# Reading the binding surface of DivIVA

A phenylalanine, flanked by an arginine and an asparagine, marks a loop in DivIVA from Mycolicibacterium gilvum. That loop and the neighboring helices form the site addressed here by a 75-residue minibinder.

Target sequence: MSDGAVTAEYLRNFVFDKPSFGKRGYNEKAVADFVALCARRLDGRGHLTAADVRNVRFNKPPLGRRGYDDAQVDQLLTEIATAIDKLDA

Starting binder: EEEITLTKKDEDVLELIKDYISSGAKLPAFTLGDKTYTVIFKGKPKNGTIEGILINPETDEPEKIRIKIVKLLNQ

Predicted complex (target, then binder):
């Protein structure tokens, strides 16, 4: 899935999975919009820090929606935070 | 300046705010209605209101935001 280099283009094309059976993940729009902010930061724009990415919390999806898989999102955010650390180093 | 009001109906969002208050390090990113809010909070709540900076995904510019936490009192 990840090759260890996370770029803005990688994020723009990322396809999130649905959560495991019986689980509700993270709110889809909240995640998508936040990841878009991350992509802008990786393009050298915006103001997000790696700490912001590590501290983000999402609400649950609306009733009747499954959201995005929480483990997959958490893994991606970890990779994004690392990429921002390298950019700021 | 943006202002939103949270009530007990917004339980999932209120839990995010509680996490911020207790830990001080969380950055809530949530949807309320059709709009998404990514907010860096500033300080502690005062008179049921917490202030912060809304990060606008379309402009990259921060905007002031006030979040009013209103319990629908009974009634």
């Amino acid at each position: 899935m990840s090759d260890g280099a996370v770029t803005a283009e990688y994020l723009r094309n990322f396809v999130f999975d649905k959560p495991s059976f019986g689980k509700r993940g993270y709110n889809e729009k909240a995640v998508a919009d936040f990841v878009a902010l991350c992509a802008r930061r990786l393009d050298g724009r915006g103001h997000l820090t790696a700490a912001d990415v590590r501290n983000v919390r999402f609400n649950k999806p609306p009733l009747g929606r499954r959201g995005y898989d929480d483990a997959q999102v958490d893994q991606l955010l970890t990779e994004i935070a690392t990429a921002i650390d390298k950019l700021d180093a | 300046e943006e202002e939103i009001t949270l009530t007990k109906k917004d339980e999932d969002v209120l839990e995010l705010i509680k996490d911020y208050i207790s830990s001080g390090a969380k950055l809530p990113a949530f949807t309320l209605g059709d709009k998404t809010y990514t907010v860096i909070f500033k300080g502690k709540p005062k008179n049921g209101t917490i202030e912060g900076i809304l990060i606008n995904p379309e402009t990259d510019e921060p905007e002031k935001i006030r979040i009013k936490i209103v319990k629908l009192l009974n009634q």

Every structure and binding effect described here is computed rather than measured. Each variant is built on the best binder so far, the working design, and compared with it. Substituted residues always belong to the binder, and the residues they touch belong to the target.

## Along the target's loop and helices

Would a variant with glutamate in place of Val13 and glutamine in place of Leu16 outcompete the starting binder? In the binder's helix, Val13 grazes the target's Asn59, while Leu16 rests against Arg57, Phe58 and Asn59.

Prediction: No, it would plausibly lose. No reliable pose emerges, perhaps because polar side chains cover this loop less well.

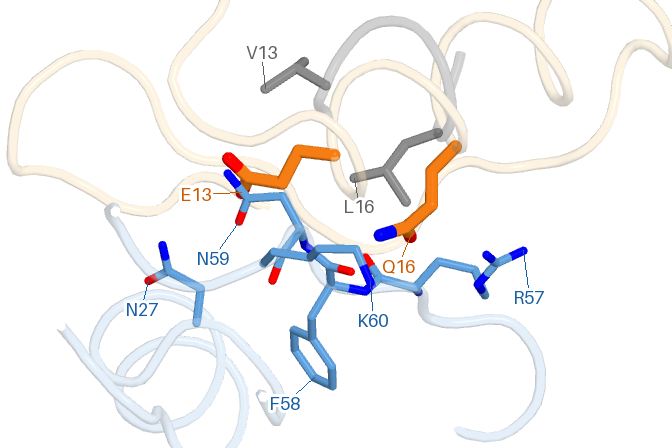
Glutamate 13 and glutamine 16, overlaid on the earlier pose near target Arg57, Phe58 and Asn59, with old side chains gray, new ones orange and target residues blue. The close-ups each come from a single predicted structure, whose polar contacts are dashed; the text counts only contacts that most of the models share.

Does isoleucine in place of Ala29, with valine in place of Thr36, weaken or strengthen binding? Ala29, in strand 2, touches the target's Phe58 and pairs backbones with Arg57. Thr36 hydrogen-bonds to Asp33.

Prediction: It weakens binding. The placement becomes uncertain. Isoleucine may crowd the paired strand, and valine lacks threonine's hydroxyl.

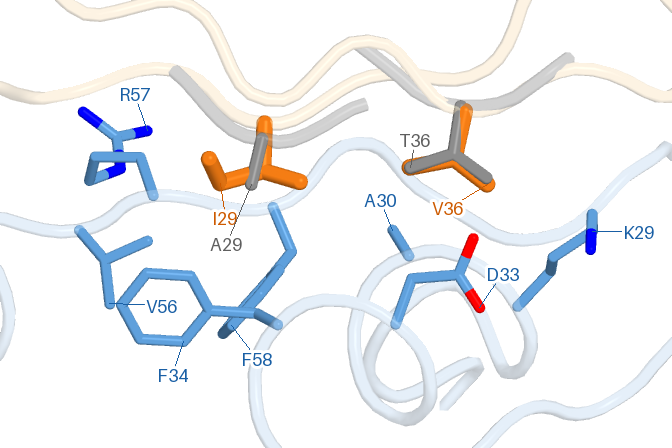
Isoleucine 29 and valine 36 with target Asp33, Arg57 and Phe58.

Should I prioritize glutamine in place of Leu16, glutamate in place of Thr31, phenylalanine in place of Ile55 and valine in place of Pro57? Leu16 covers the target's loop, Thr31 hydrogen-bonds to Asn27, and Ile55 and Pro57 lean on Leu37.

Prediction: No, expected binding falls. Without a dependable pose the cause stays open, though glutamine 16 again accompanies a loss.

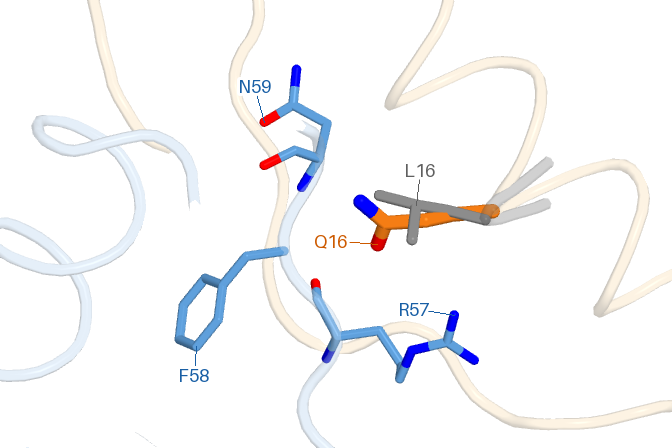
Glutamine 16, overlaid on the earlier pose beside target Arg57, Phe58 and Asn59.

Would tyrosine in place of Phe30 and arginine in place of Glu58 give a stronger competitor? Phe30 lies against the target's Asn59, and Glu58, in a binder loop, brushes Arg40.

Prediction: Plausibly a weaker one. The complex is too uncertain to show whether the added hydroxyl or the reversed charge matters.

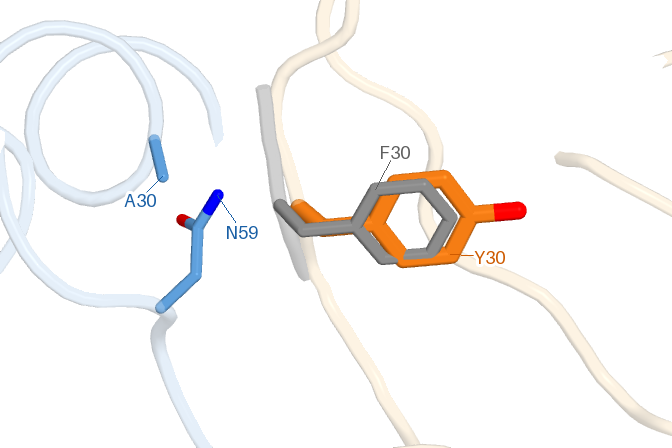
Tyrosine 30 with target Ala30 and Asn59.

What do valine in place of Ile55 and lysine in place of Glu58 do to binding? Ile55, in strand 4, meets the target's Leu37, while Glu58 hardly reaches Arg40.

Prediction: They weaken it. No trustworthy pose results, but the shorter valine might cover Leu37 less fully.

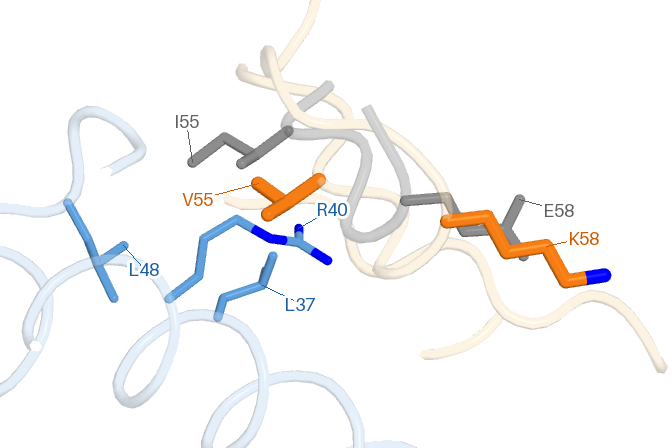
Valine 55 and lysine 58 with target Leu37, Arg40 and Leu48.

Is glutamate in place of Asp12, with asparagine in place of Asp19, worth prioritizing? Both sit in the binder's helix, where Asp12 hydrogen-bonds to the target's Asn59 and Asp19 has no lasting partner.

Prediction: No, modelled binding drops. The pose is unresolved, and glutamate's extra length may suit Asn59 poorly.

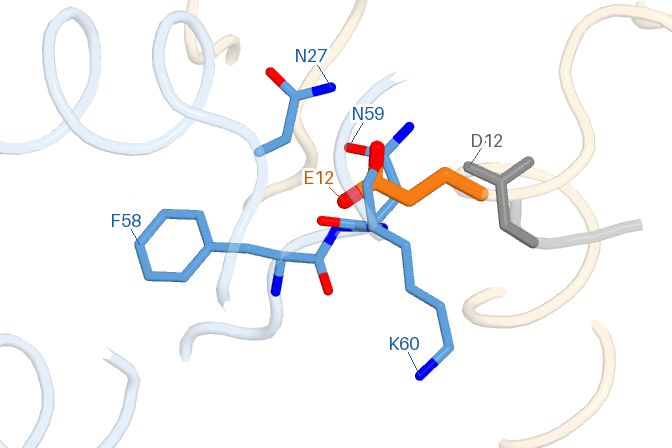
Glutamate 12, overlaid on the earlier pose near target Asn59 and Lys60.

## Phe34, Leu37 and the neighboring strands

Would isoleucine in place of Thr38 and lysine in place of Glu58 outcompete the working design? Thr38, in strand 3, sits on the target's Phe34 and Leu37, and Glu58 skims Arg40.

Prediction: Yes, plausibly by a wide margin, and this becomes the working design. Ile38 keeps both partners, and Lys58 makes a backbone hydrogen bond with Arg40, while the binder's Pro57 trades Leu37 and Arg40 for Asp33. Replacing a hydroxyl with hydrocarbon likely suits this greasy patch. Lysine 58 also appeared in a losing variant, which points toward Ile38 without isolating it.

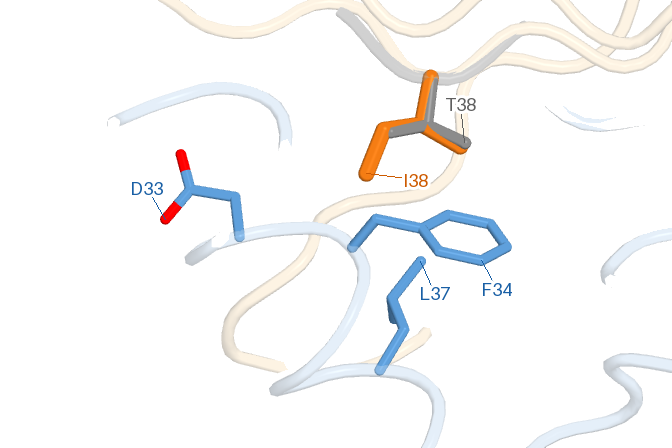
Isoleucine 38 with target Asp33, Phe34 and Leu37.

Does binding weaken or strengthen with isoleucine in place of Lys26, phenylalanine in place of Leu27, valine in place of Phe30 and alanine in place of Thr31? Lys26 lies near the target's like-charged Arg57, and Leu27 touches Asp52, Asn55 and Val56. Phe30 meets Asn59, and Thr31 bonds to Asn27.

Prediction: It weakens sharply. No credible pose remains. Remodelling so much of strand 2 may disturb its pairing with the target.

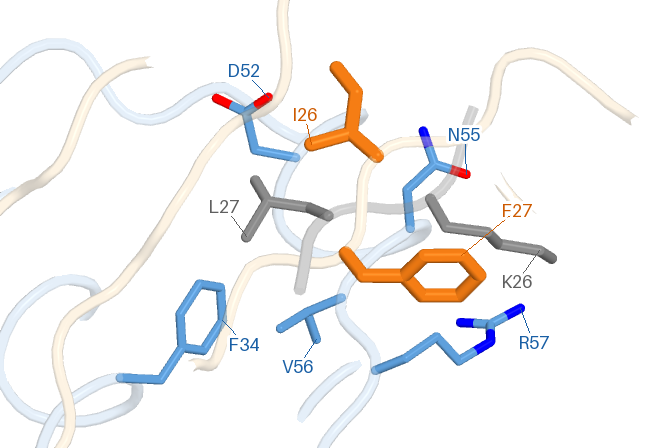
Isoleucine 26 and phenylalanine 27, overlaid on the earlier pose near target Asp52, Val56 and Arg57.

Should I prioritize phenylalanine in place of Leu27 with glutamine in place of Asp34? Leu27 pairs backbones with the target's Asn55 and Arg57, whereas Asp34, in a loop, only grazes Lys29.

Prediction: No, computed binding falls. Gln34 remains peripheral, but Phe27 holds no steady contact, suggesting that a rigid ring fits badly here.

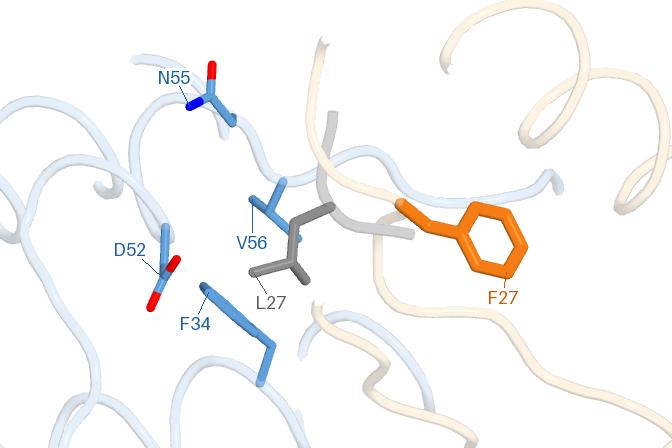
Phenylalanine 27 with target Phe34, Asp52, Asn55 and Val56.

Would methionine in place of Leu27, valine in place of Thr31, aspartate in place of Asn56 and glutamate in place of Lys58 beat the working design? Leu27 touches the target's Val56, Thr31 bonds to Asn27, Asn56 brushes Leu37, and Lys58 has its backbone bond with Arg40.

Prediction: Plausibly not; they look evenly matched, so the working design stays. Met27 reaches Phe34 instead of Val56, Val31 rests on Asn27, Asp56 stays marginal, and Glu58 loses the bond. Lysine 58 seems dispensable, although gains and losses could cancel.

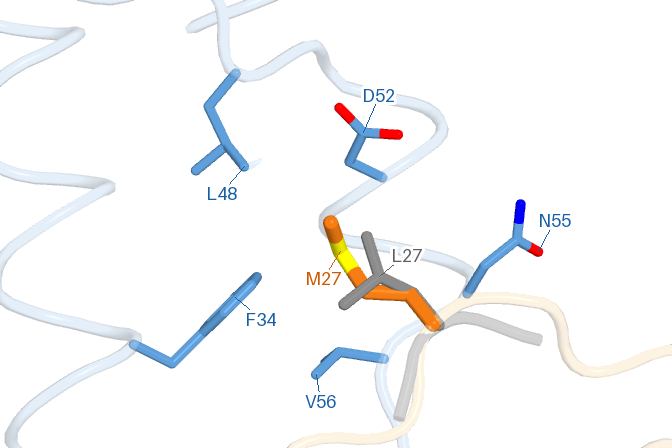
Methionine 27 with target Phe34, Asp52 and Asn55.

## From Asn27 to Arg40

Does valine in place of Thr31, with valine in place of Asp60, weaken or strengthen binding? Thr31 hydrogen-bonds to the target's Asn27 and touches Lys29 and Ala30. Asp60, in strand 5, forms a salt bridge with Arg40.

Prediction: It strengthens binding, and both substitutions carry forward. Val31 packs against the same three residues, while Val60 nestles among Leu37, Arg40, Arg45 and Gly46. The binder's Pro57 regains its backbone bond with Arg40. Arginine has a hydrocarbon stem, so nonpolar packing may repay the lost salt bridge, though neither valine is tested alone.

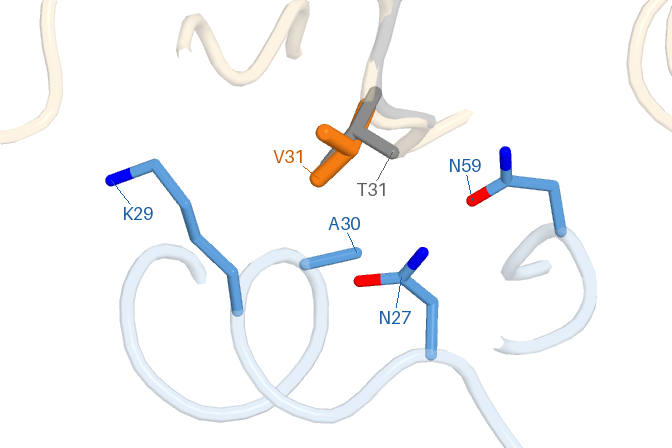
Valine 31 with target Asn27, Lys29, Ala30 and Asn59.

Should tyrosine in place of Leu27 and methionine in place of Ala29 be a priority? Both residues pair backbones with the target's loop, Leu27 beside Val56 and Ala29 beside Phe58.

Prediction: No, expected binding falls steeply. There is no convincing pose, and extra bulk may keep the backbones apart.

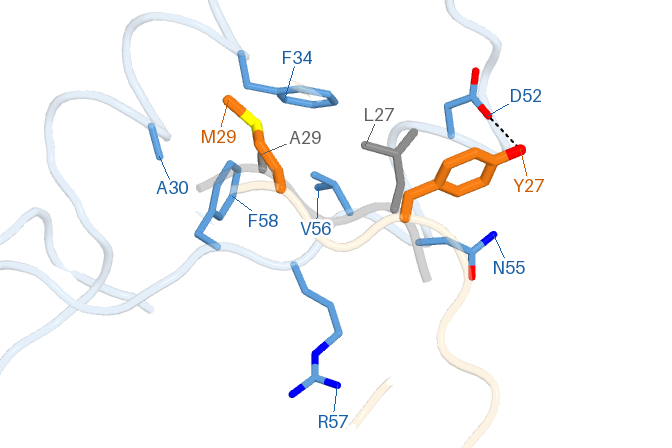
Tyrosine 27 and methionine 29 with target Phe34, Val56, Arg57 and Phe58.

Would methionine in place of Asp12, lysine in place of Pro57, glutamate in place of Lys58 and leucine in place of Val60 outcompete the working design? Asp12 bonds to the target's Asn59 and Lys60, and the other three all contact Arg40.

Prediction: No, the variant would plausibly lose badly. Its placement is uncertain. Methionine cannot reproduce aspartate's hydrogen bonds, and removing proline may loosen the binder's loop.

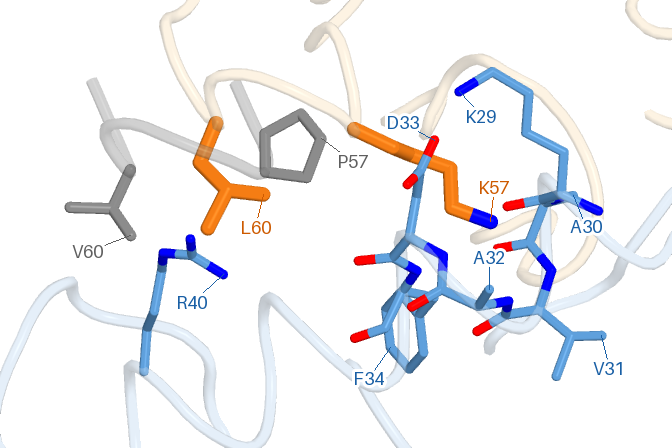
Lysine 57 and leucine 60, overlaid on the earlier pose near target Asp33, Phe34 and Arg40.

## Around Arg57 and Asn59

How does binding respond to threonine in place of Asp12, alanine in place of Tyr20, methionine in place of Leu27 and valine in place of Pro28? Asp12 bonds to the target's Asn59, and Tyr20 has no steady partner. Leu27 touches Asp52, Asn55 and Val56, and Pro28 skims Arg57.

Prediction: It strengthens, making this the working design. Thr12 keeps the Asn59 bond, Met27 extends to Phe34 and Leu48, and Ala20 and Val28 touch only lightly. The target's Arg57 gains a hydrogen bond from the binder's Ser23 and no longer sits against its Lys26. Better packing and less repulsion may both contribute, but methionine 27 was also in an evenly matched variant, so the credit stays with the group.

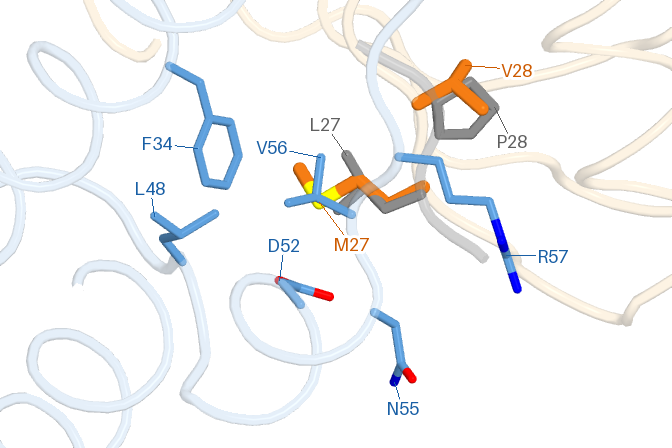
Methionine 27 and valine 28 with target Phe34, Leu48, Val56 and Arg57.

Should I prioritize leucine in place of Glu15, phenylalanine in place of Leu32, methionine in place of Val60 and aspartate in place of Lys71? Glu15 forms a salt bridge with the target's Lys60, and Val60 packs around Arg40. Leu32 and Lys71 make no lasting contact.

Prediction: No, modelled binding declines. The salt bridge disappears, Met60 misses Gly46, and backbone bonds with Asn59 and Arg40 are lost, any of which could contribute.

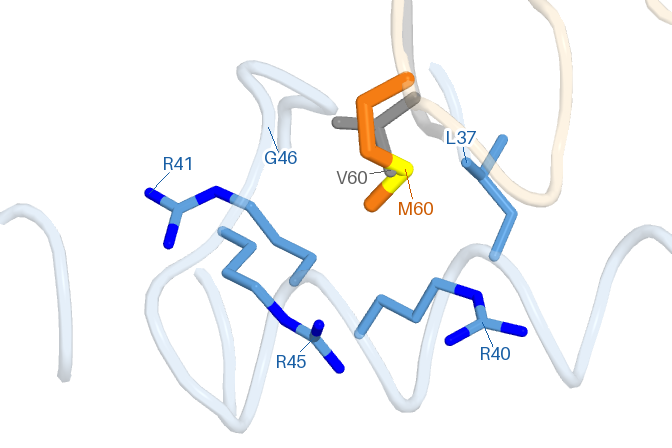
Methionine 60 with target Leu37, Arg40, Arg45 and Gly46.

Would glutamate in place of Leu16, tryptophan in place of Ala20, isoleucine in place of Met27 and isoleucine in place of Thr36 compete better? Leu16 covers the target's Arg57 through Asn59, Ala20 grazes Arg57, Met27 reaches Phe34 and Leu48, and Thr36 bonds to Asp33.

Prediction: Plausibly far worse. Trp20 now covers the loop, while Glu16 retains only Asn59. Ile27 misses Phe34 and Leu48, and Ile36 cannot bond to Asp33. The binder's Thr12 and Ser23 also lose their hydrogen bonds, hinting that its helix is displaced.

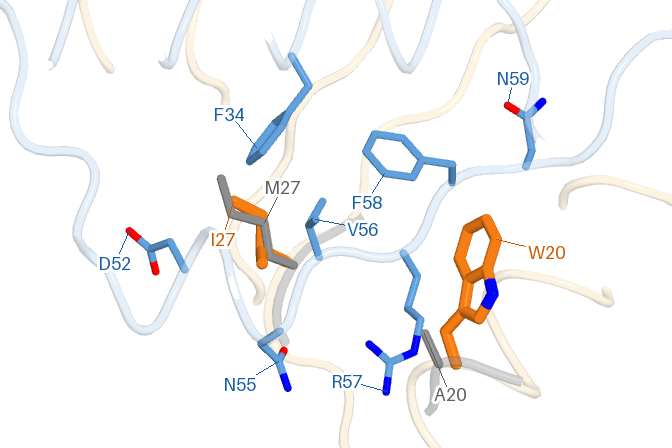
Tryptophan 20 and isoleucine 27 with target Val56, Arg57, Phe58 and Asn59.

Does binding weaken or strengthen with glutamine in place of Glu15, isoleucine in place of Ala29, isoleucine in place of Phe30 and glutamate in place of Asp34? Glu15 pairs with the target's Lys60, and Ala29 bonds through its backbone to Arg57 and Asn59. Phe30 rests on Asn59, and Asp34 brushes Lys29.

Prediction: It weakens greatly. Ile29 touches more residues but loses the Asn59 backbone bond, and the binder's Ile38 leaves Phe34. The salt bridge goes, and Ile30 scarcely reaches Asn59. Bulk at position 29 may wedge the interface open.

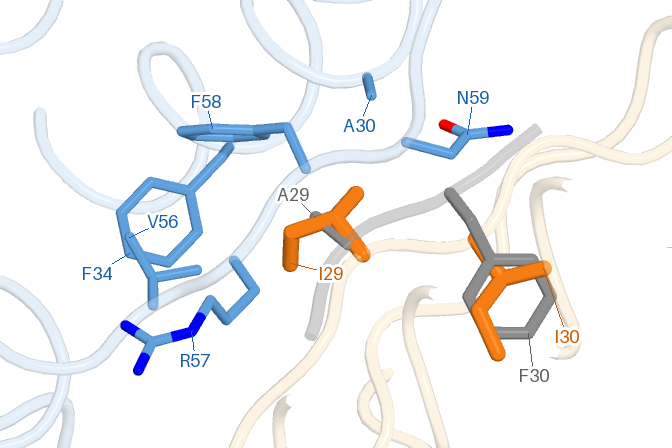
Isoleucines 29 and 30 with target Phe34, Arg57, Phe58 and Asn59.

## The Arg40 corner and the loop opposite

Is alanine in place of Leu16, with glutamate in place of Val60, one to prioritize? Leu16 spans the target's Arg57, Phe58 and Asn59, and Val60 touches Leu37, Arg40, Arg45 and Gly46.

Prediction: No, expected binding falls. Glu60 and the binder's Asp19 gain salt bridges with Arg40 and Arg57, respectively, but Ala16 keeps only Asn59, and Glu60 leaves Arg45 and Gly46. The charge pairs apparently cannot repay the lost packing.

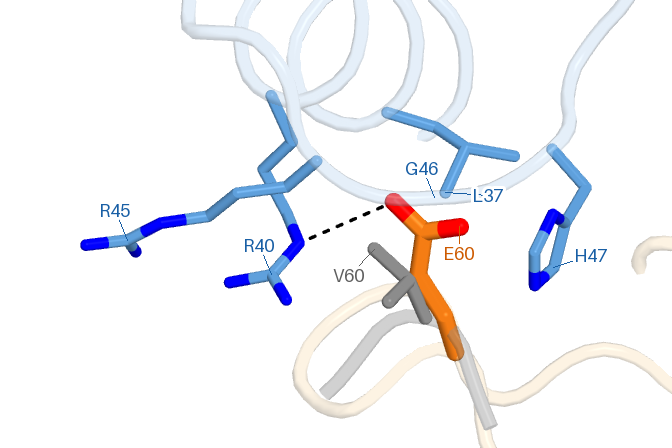
Glutamate 60 with target Leu37, Arg40, Arg45 and Gly46.

Would glutamine in place of Met27 and serine in place of Val60 outcompete the working design? Met27 contacts the target's Phe34, Leu48, Asp52 and Val56, while Val60 packs around Arg40.

Prediction: Plausibly not; the two look level, and the working design stays. Gln27 keeps those partners except Leu48, and Ser60 hydrogen-bonds to Arg40. Shape may matter more than greasiness at both positions.

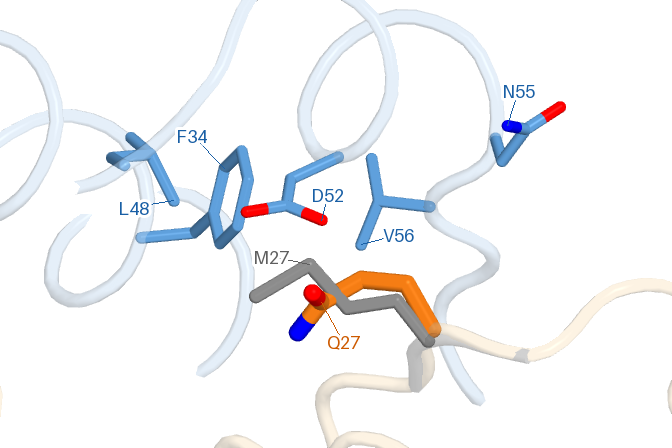
Glutamine 27 with target Phe34, Leu48, Asp52 and Val56.

## What this target wants

The best design overall carries Thr12, Ala20, Met27, Val28, Val31, Ile38, Lys58 and Val60. It has a confidently modelled interface and is predicted to bind far better than the start.

Final binder: EEEITLTKKDETVLELIKDAISSGAKMVAFVLGDKTYIVIFKGKPKNGTIEGILINPKTVEPEKIRIKIVKLLNQ

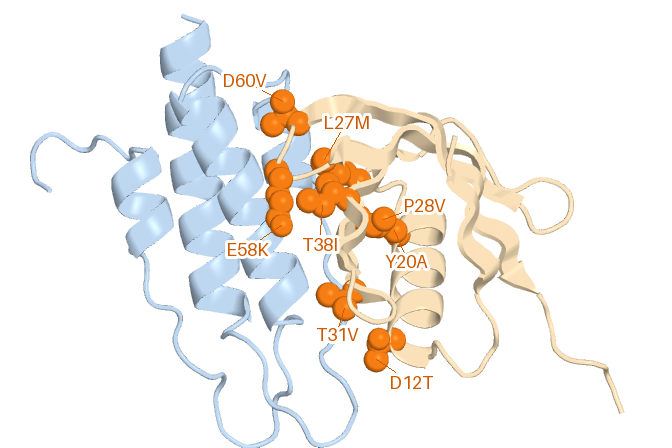
The final complex, with the target pale blue, the binder pale orange and side chains that differ from the start as orange spheres.

The predictions favor a binder strand paired with the backbone of the target's Arg57 and Asn59. Along it, they prefer a flexible methionine or glutamine at position 27, a small alanine at 29, phenylalanine retained at 30 and a compact valine at 31. Nonpolar side chains appear to carry the packing: the binder's Leu16 against the target's Phe58, and its Ile38 and Ile55 over the Phe34 and Leu37 patch.

Around the rim, the favored design bonds Thr12 to the target's Asn59, Glu15 to Lys60, Ser23 to Arg57 and Thr36 to Asp33. Binder position 60 seems suited to something small, such as valine or serine.

Because the substitutions came in groups, these preferences are inferences. The predictions argue against aromatic rings at binder position 27, bulk at 29, long side chains at 60, and giving up Leu16, Glu15 or the hydroxyl of Thr36.